The target is the gamma subunit of an alphaproteobacterial NAD-dependent formate dehydrogenase: MAKKASQNNGTSTAPTPVMDPAEVAALAVCARHGNKPDELLEIFHELQHQLGYVPDATLPVIAKALNRSRAEVYGVLTFYHEFKRHPVGRHVVKICRAEACQSMGTEKLCQHAEQSLGTKLGGTTADGSVTIEQVFCLGNCALSPAIMVGEKLYGMVDSKRFDEIIGALDKEAAE

The starting design is an 80-residue minibinder: SPYEELMRRLRRVKNEISRMKNFKSEKEIEKLVEEVRRRGFKFEVYELMGYLIIVIEKGVSATYRIEEDGPRLQILEIVQ

This is the structural model for those sequences.
């Protein structure tokens, strides 16, 4: 029983190191669920809703709040496929690689995207702004090379146009 | 509706907590707790890992970092 450690140690202690925001968020989520171990799945769901994913850095905080081992908490997190342990970028860019369209421009676009963004297909940029993915249409994309950003489709995308599209993504959010 | 009334009460409590952003003493925390209790709210207080978390009706949480000058508010949330 992790107990309500607070009532047993109400005495003020020396300042502790500042936890990062994700860790503090995890602490607050656990407390809202009564720090009850049987609420672990709901805690993960709420935390993922708030943060977009469940950062590994939050697991020690959750384990301590619920008085469970880190291995136990990690095991639950990884057992359920709906939980993401890695961030998805603010913008998801899908590069269409329809096999029926045998354009060399699509392969060069993928290579350019990886080089320009500093991450491989399936990855997310270091600043968290863009996740790139590849998708396959069933054979009929007349606009190759094509990418999709969110719900918007762009066609005839070469390296320069790709850079223009990516460079514009956060201008709409700049307010 | 009963849900809308609850949310209004919780927002008023959140506003009162936000006016007391930093507690300078345990007595100030006790005053907040008594005010919340006098309004008929249930609350829980947790102290863990250098933080103080006050949870009201499972819908409002105030998270404070415990510092030498007293608890300092970090997060104040209303959750449905």
């Amino acid at each position: 029983m992790a107990k309500k450690a607070s009532q047993n140690n109400g005495t003020s202690t020396a300042p502790t190191p500042v936890m990062d925001p994700a860790e503090v968020a995890a602490l607050a989520v656990c407390a809202r669920h009564g720090n009850k171990p049987d609420e672990l799945l709901e805690i993960f769901h709420e935390l993922q809703h708030q943060l977009g994913y469940v950062p590994d850095a939050t697991l020690p905080v959750i384990a301590k709040a619920l008085n469970r081992s880190r291995a136990e908490v990690y095991g639950v997190l990884t057992f359920y496929h709906e939980f993401k342990r890695h961030p998805v970028g603010r913008h998801v860019v899908k590069i269409c690689r329809a096999e029926a369209c045998q354009s060399m421009g699509t392969e060069k676009l993928c290579q350019h995207a990886e080089q320009s963004l500093g991450t491989k297909l399936g990855g997310t940029t270091a600043d968290g702004s863009v996740t790139i993915e590849q998708v396959f249409c069933l054979g009929n994309c007349a606009l190759s090379p094509a990418i999709m950003v969110g719900e918007k489709l762009y066609g005839m995308v070469d390296s320069k146009r790709f850079d223009e599209i990516i460079g514009a993504l956060d201008k709409e959010a700049a307010e | 509706s009963p849900y809308e009334e609850l949310m209004r009460r919780l927002r008023r409590v959140k506003n009162e907590i936000s006016r007391m952003k930093n507690f300078k003493s345990e007595k100030e925390i006790e005053k907040l707790v008594e005010e919340v209790r006098r309004r008929g709210f249930k609350f829980e207080v947790y102290e863990l890992m250098g933080y103080l978390i006050i949870v009201i009706e499972k819908g409002v949480s105030a998270t404070y970092r415990i510092e030498e000058d007293g608890p300092r508010l970090q997060i104040l949330e209303i959750v449905q």

The binder lays a four-stranded sheet across a largely helical site. Target Val24, Leu27 and Ala31 form a hydrophobic strip, flanked by Arg32, the loop at Met19, and a patch of Val61, Lys64 and Ala65. Every verdict on binding here comes from a computed assessment of a modelled structure, and nothing is measured. Each mutant is compared with its parent, the best design so far.

## Positions 44 and 45

Binder glutamate 44, which grazes target Gly34, goes to leucine, and valine 45, with no stable target contact, to glutamate. Predicted affinity decreases sharply, and no reliable complex emerges. A charge at 45 may disturb the fold, but the two effects cannot be separated.

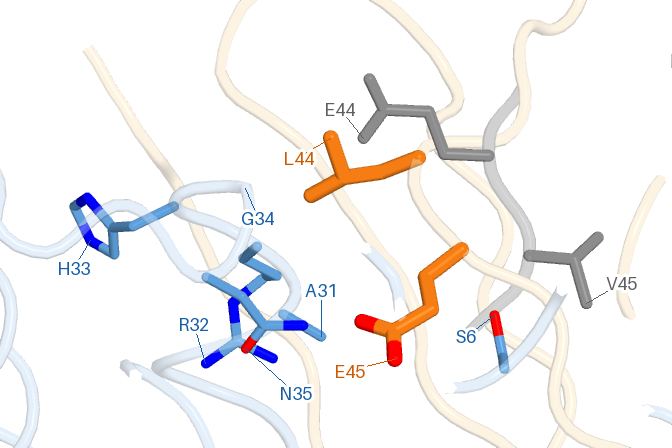
Leu44 and Glu45 are overlaid on the parent's pose near target Gly34, with old side chains gray, new ones orange and target residues blue. Throughout, dashed lines are the polar contacts of just the one model drawn; a bond that most other predictions lack is treated as absent in the text.

## Position 68

Glutamate 68, in a binder loop without lasting target contact, becomes leucine. This is predicted to be very damaging. The binder's placement becomes uncertain, which the contacts do not explain.

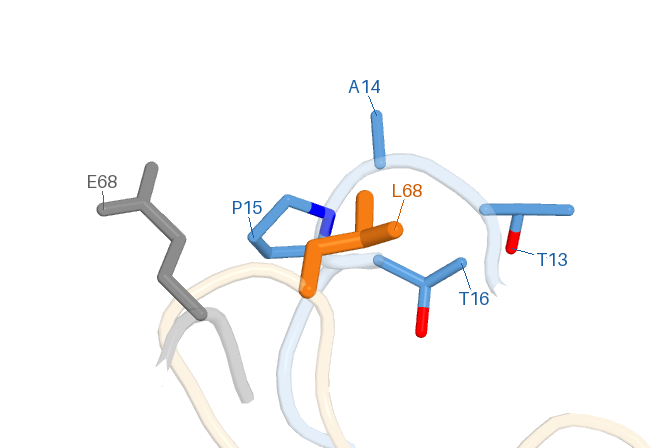
Glutamate 68 to leucine is shown on the parent's pose beside target Thr13 to Thr16.

## Position 46

Tyrosine 46, resting on target Ala31 and Gly34 from the binder's first strand, changes to proline. The mutant comes out far behind in the prediction, with no convincing docking. Proline lacks a backbone NH and probably disrupts the strand.

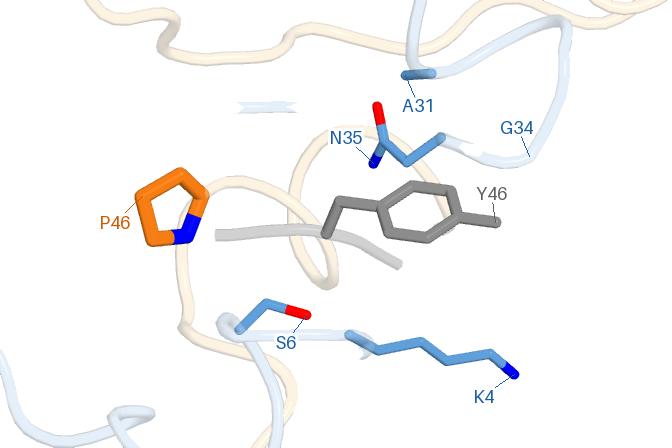
Tyrosine 46 to proline is overlaid on the parent's pose by target Ala31, Gly34 and Asn35.

## Positions 44 and 66

Binder glutamate 44 becomes lysine and isoleucine 66 becomes valine; the originals only brush target Gly34 and Ser12, respectively. The pair badly underperforms in silico. No binding mode is well defined, and such marginal contacts offer little explanation.

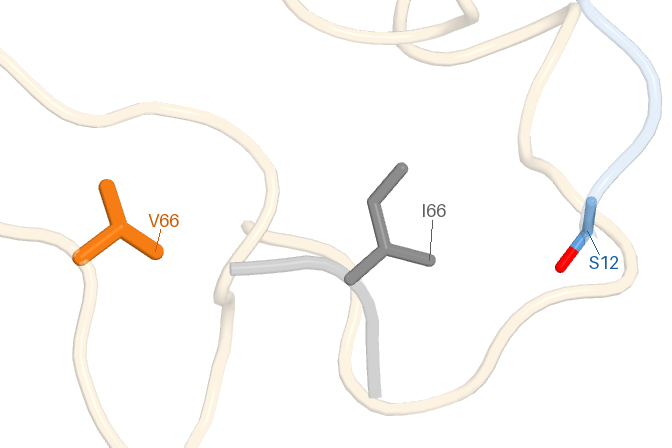
Isoleucine 66 to valine appears on the parent's pose with target Ser12.

## Positions 44 and 49

Glutamate 44 to aspartate, at the edge of target Gly34, accompanies methionine 49 to phenylalanine, in a binder loop lying against target Val61 and Lys64. Predicted affinity is essentially unchanged, so the parent stays. Phe49 adds target Met19 and Leu27, while Asp44 skims target Met1 and Lys3. Extra contacts need not improve a design.

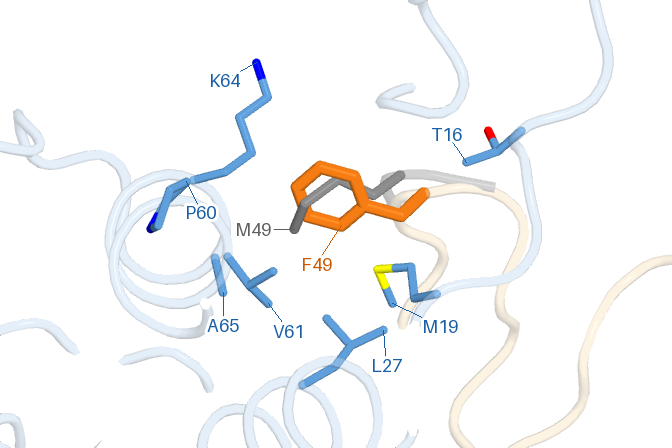
Methionine 49 to phenylalanine is shown among target Met19, Leu27, Val61 and Lys64.

## Positions 51 and 53

On the binder's second strand, tyrosine 51 goes to tryptophan and isoleucine 53 to aspartate. The tyrosine hydrogen-bonds to the target's Met19 backbone and lies against Met19, Val24 and Leu27; the isoleucine covers target Leu27 and Ala31. This mutant is expected to be a much weaker binder, and cannot be placed reliably. Burying a carboxylate on the hydrophobic strip is a plausible cause, as is losing the tyrosine's hydrogen bond.

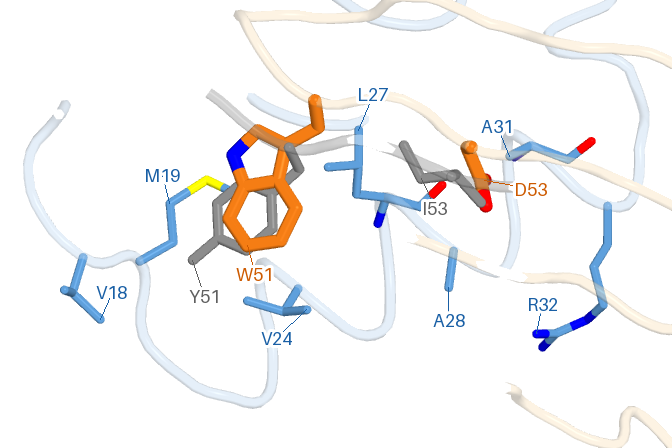
Trp51 and Asp53 are overlaid on the parent's pose against target Met19, Val24, Leu27 and Ala31.

## Position 43

Phenylalanine 43, on the binder's first strand with no persistent target contact, becomes valine. Predicted affinity increases greatly, and this mutant becomes the parent. Val43 does not engage the target either, so the effect is presumably indirect, perhaps through a better-packed sheet.

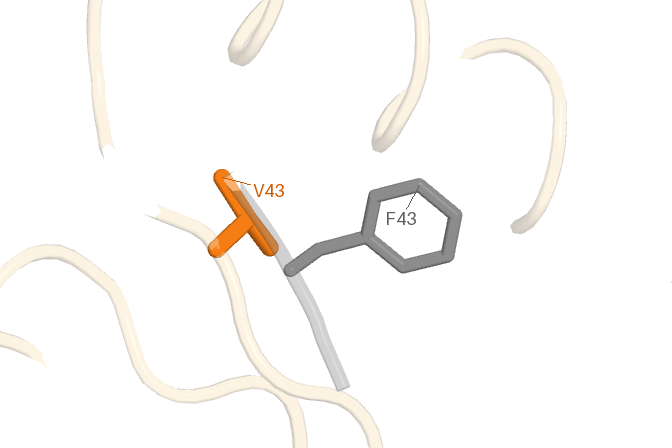
Phenylalanine 43 to valine is shown, with no target residue near enough to draw.

## Position 66

Binder isoleucine 66, on the third strand and now without regular target contact, changes to methionine. The prediction comes out about level, and isoleucine stays. The pose shifts, but Met66 finds no steady partner.

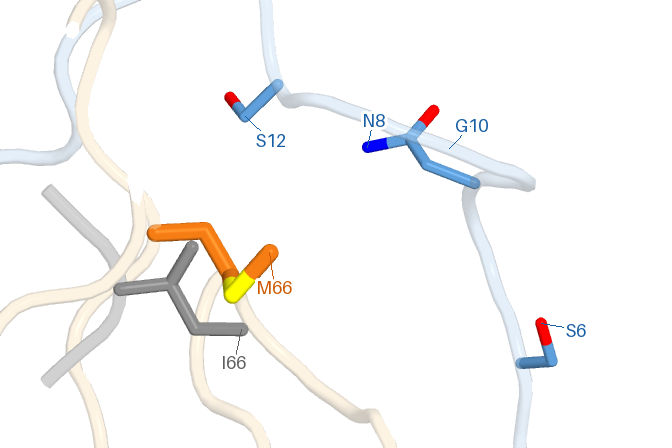
Isoleucine 66 to methionine appears with target Ser6, Asn8, Gly10 and Ser12.

## Position 46 again

Binder tyrosine 46, here against target Ala31, Gly34 and Asn35, becomes glutamine. The mutant underperforms in silico. Gln46 keeps Ala31 and hydrogen-bonds to Asn35 but loses Gly34; a flexible side chain may suit this strand less well.

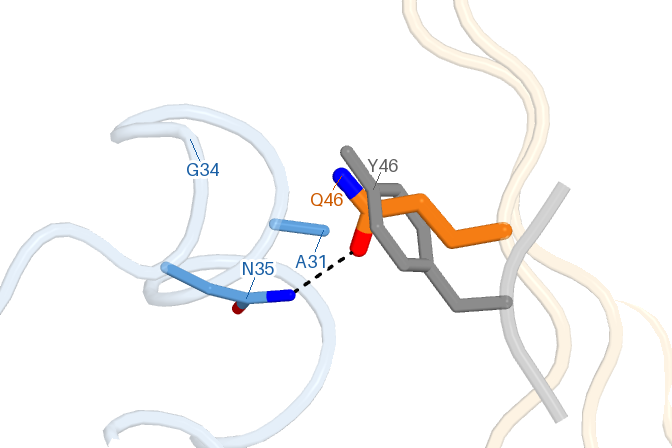
Tyrosine 46 to glutamine is shown by target Ala31, Gly34 and Asn35.

## Positions 53 and 59

Binder isoleucine 53, touching only target Ala31 in this parent, goes to valine, and glycine 59, without a stable contact, to lysine. The pair comes out ahead in the prediction and is carried forward. In a shifted pose, Val53 meets target Leu27 and Ala31, Lys59 grazes target Arg32, and binder Thr63 settles onto target Val24. The smaller valine may let the sheet seat better, although either substitution could be responsible.

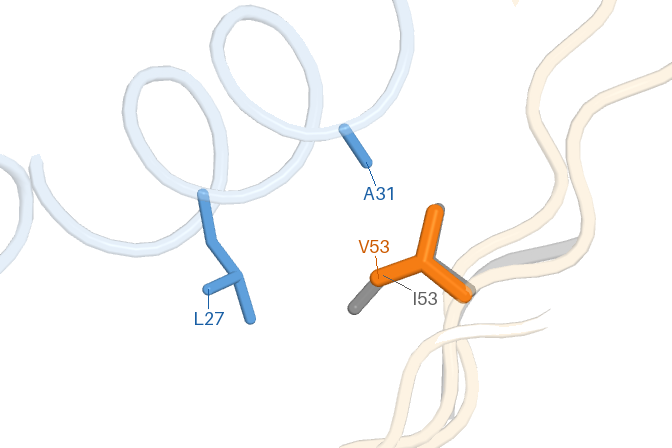
Isoleucine 53 to valine faces target Leu27 and Ala31.

## Positions 48 and 77

Binder leucine 48 becomes arginine and glutamate 77 becomes isoleucine. The leucine sits against target Leu27, Lys64 and Ala65, while the glutamate forms a salt bridge with target Arg32 and a hydrogen bond with Gln50. Predicted affinity decreases steeply, leaving no dependable pose. The lost salt bridge or a positive charge beside Lys64 could each account for it.

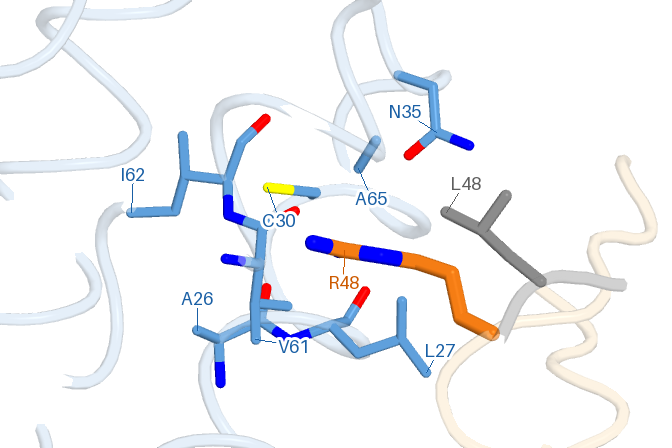
Leucine 48 to arginine is overlaid on the parent's pose near target Leu27, Val61 and Ala65.

## Position 46 revisited

Tyrosine 46 to threonine removes the binder's ring from target Ala31, Gly34 and Asn35. The substitution is predicted to be tolerated, though it is not kept. Thr46 hydrogen-bonds to Asn35, and binder Ile66 gains a backbone hydrogen bond to target Thr16. Glutamine also bonds to Asn35, so the difference may lie in threonine's preference for strands, the added backbone bond, or the changed parent.

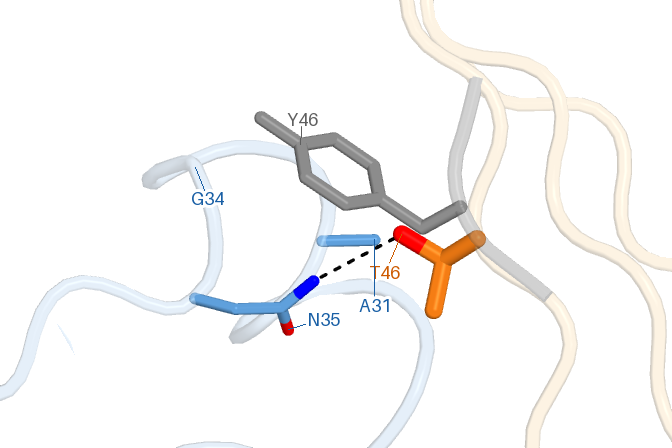
Tyrosine 46 to threonine appears beside target Ala31, Gly34 and Asn35.

## Position 39

Arginine 39, on the binder's second helix and clear of the interface, changes to glutamine. Predicted affinity hardly moves, and the parent is retained. Gln39 likewise has no target partner.

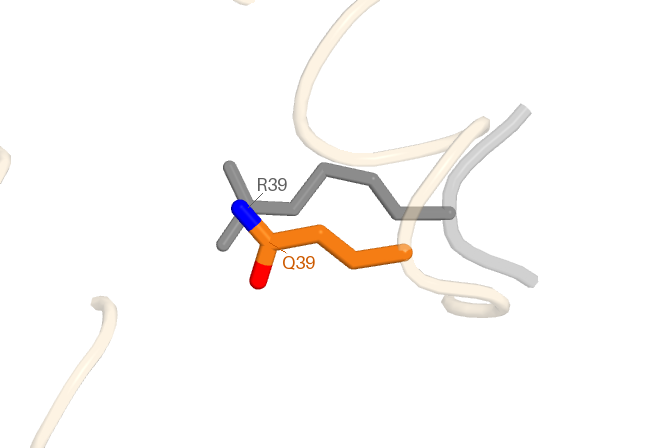
Arginine 39 to glutamine is shown, with no target residue within drawing range.

## Position 48

Binder leucine 48, against target Leu27, Lys64 and Ala65, becomes glutamine. The mutant is expected to bind about as well, and leucine stays. Gln48 retains Ala65 and hydrogen-bonds to target Asn35, while binder Met49 also reaches Ala65, possibly offsetting the lost packing.

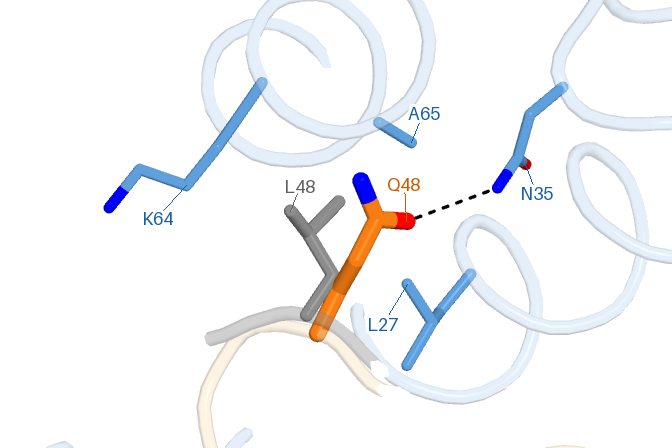
Leucine 48 to glutamine sits among target Leu27, Asn35, Lys64 and Ala65.

## Position 58

Lysine 58, in a binder loop near the like charge of target Lys36, goes to glycine. It performs much like the parent in silico and is not adopted. Gly58 just brushes target Arg32, and the repulsion it removes was probably minor.

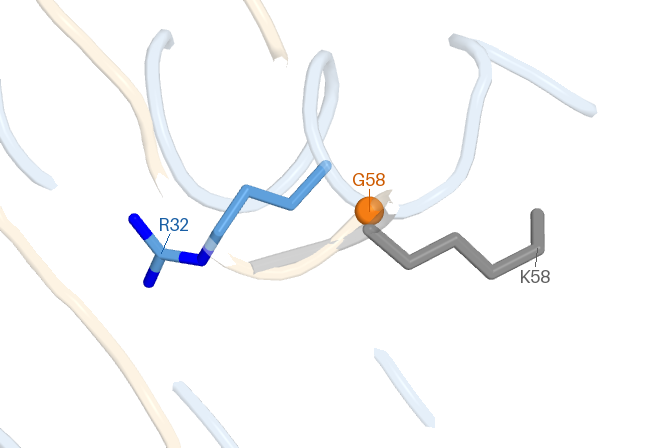
Lysine 58 to glycine is shown with target Arg32.

## Positions 51 and 53 again

Binder tyrosine 51 becomes phenylalanine and valine 53 becomes tryptophan. Together the originals cover target Met19, Val24, Leu27 and Ala31, with the tyrosine bonded to the Met19 backbone. The combination is predicted to be severely damaging, with no trustworthy complex. Phenylalanine lacks the hydroxyl and tryptophan may be too bulky over Ala31, but neither is tested alone.

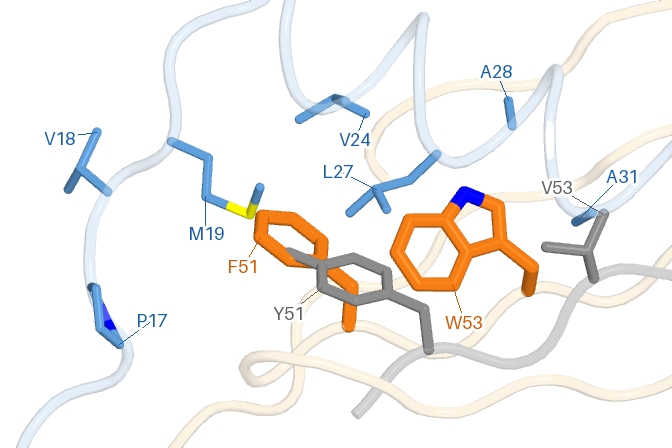
Phe51 and Trp53 are overlaid on the parent's pose by target Met19, Val24, Leu27 and Ala31.

## The design and its interface

The best design carries phenylalanine 43 to valine, isoleucine 53 to valine and glycine 59 to lysine. It comes out far ahead of the start in the prediction, with a confidently modelled interface.

Its sequence is: SPYEELMRRLRRVKNEISRMKNFKSEKEIEKLVEEVRRRGFKVEVYELMGYLVIVIEKKVSATYRIEEDGPRLQILEIVQ

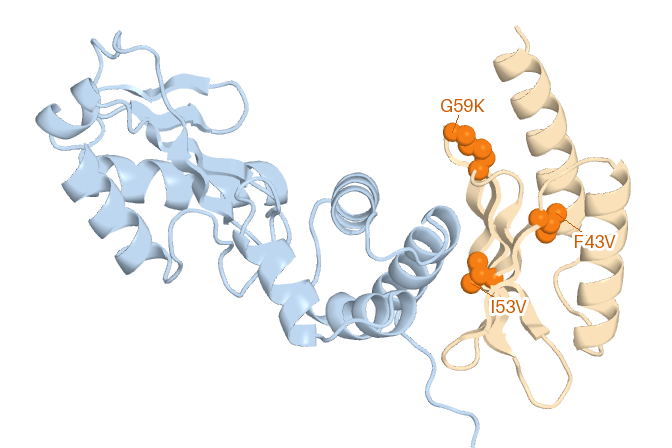
The whole final complex shows the target in pale blue and the binder in pale orange, with Val43, Val53 and Lys59 as orange spheres.

The predictions favor a sheet that lays compact hydrophobic side chains, binder Val53, Val55 and Ile75, along target Val24, Leu27 and Ala31, helped by binder Thr63. At one end, binder Tyr51 supplies a ring and a hydrogen bond to the target's Met19 backbone. At the other, target Arg32 is met by an acid at binder position 77, a hydroxyl at 61 and valines at 55 and 79. Binder Leu48 and Met49 cover the patch around target Lys64, with glutamine tolerated at 48 and phenylalanine at 49. On the binder's first strand, position 46 takes tyrosine or threonine, and 43 strongly prefers valine to phenylalanine despite lying outside the interface.

In the binder, the predictions argue against proline or glutamine at 46 and leucine at 68. Less certainly, since the evidence comes from paired substitutions, they disfavor an acid or a bulky ring at 53, an acid at 45, arginine at 48, and replacing Tyr51 or Glu77.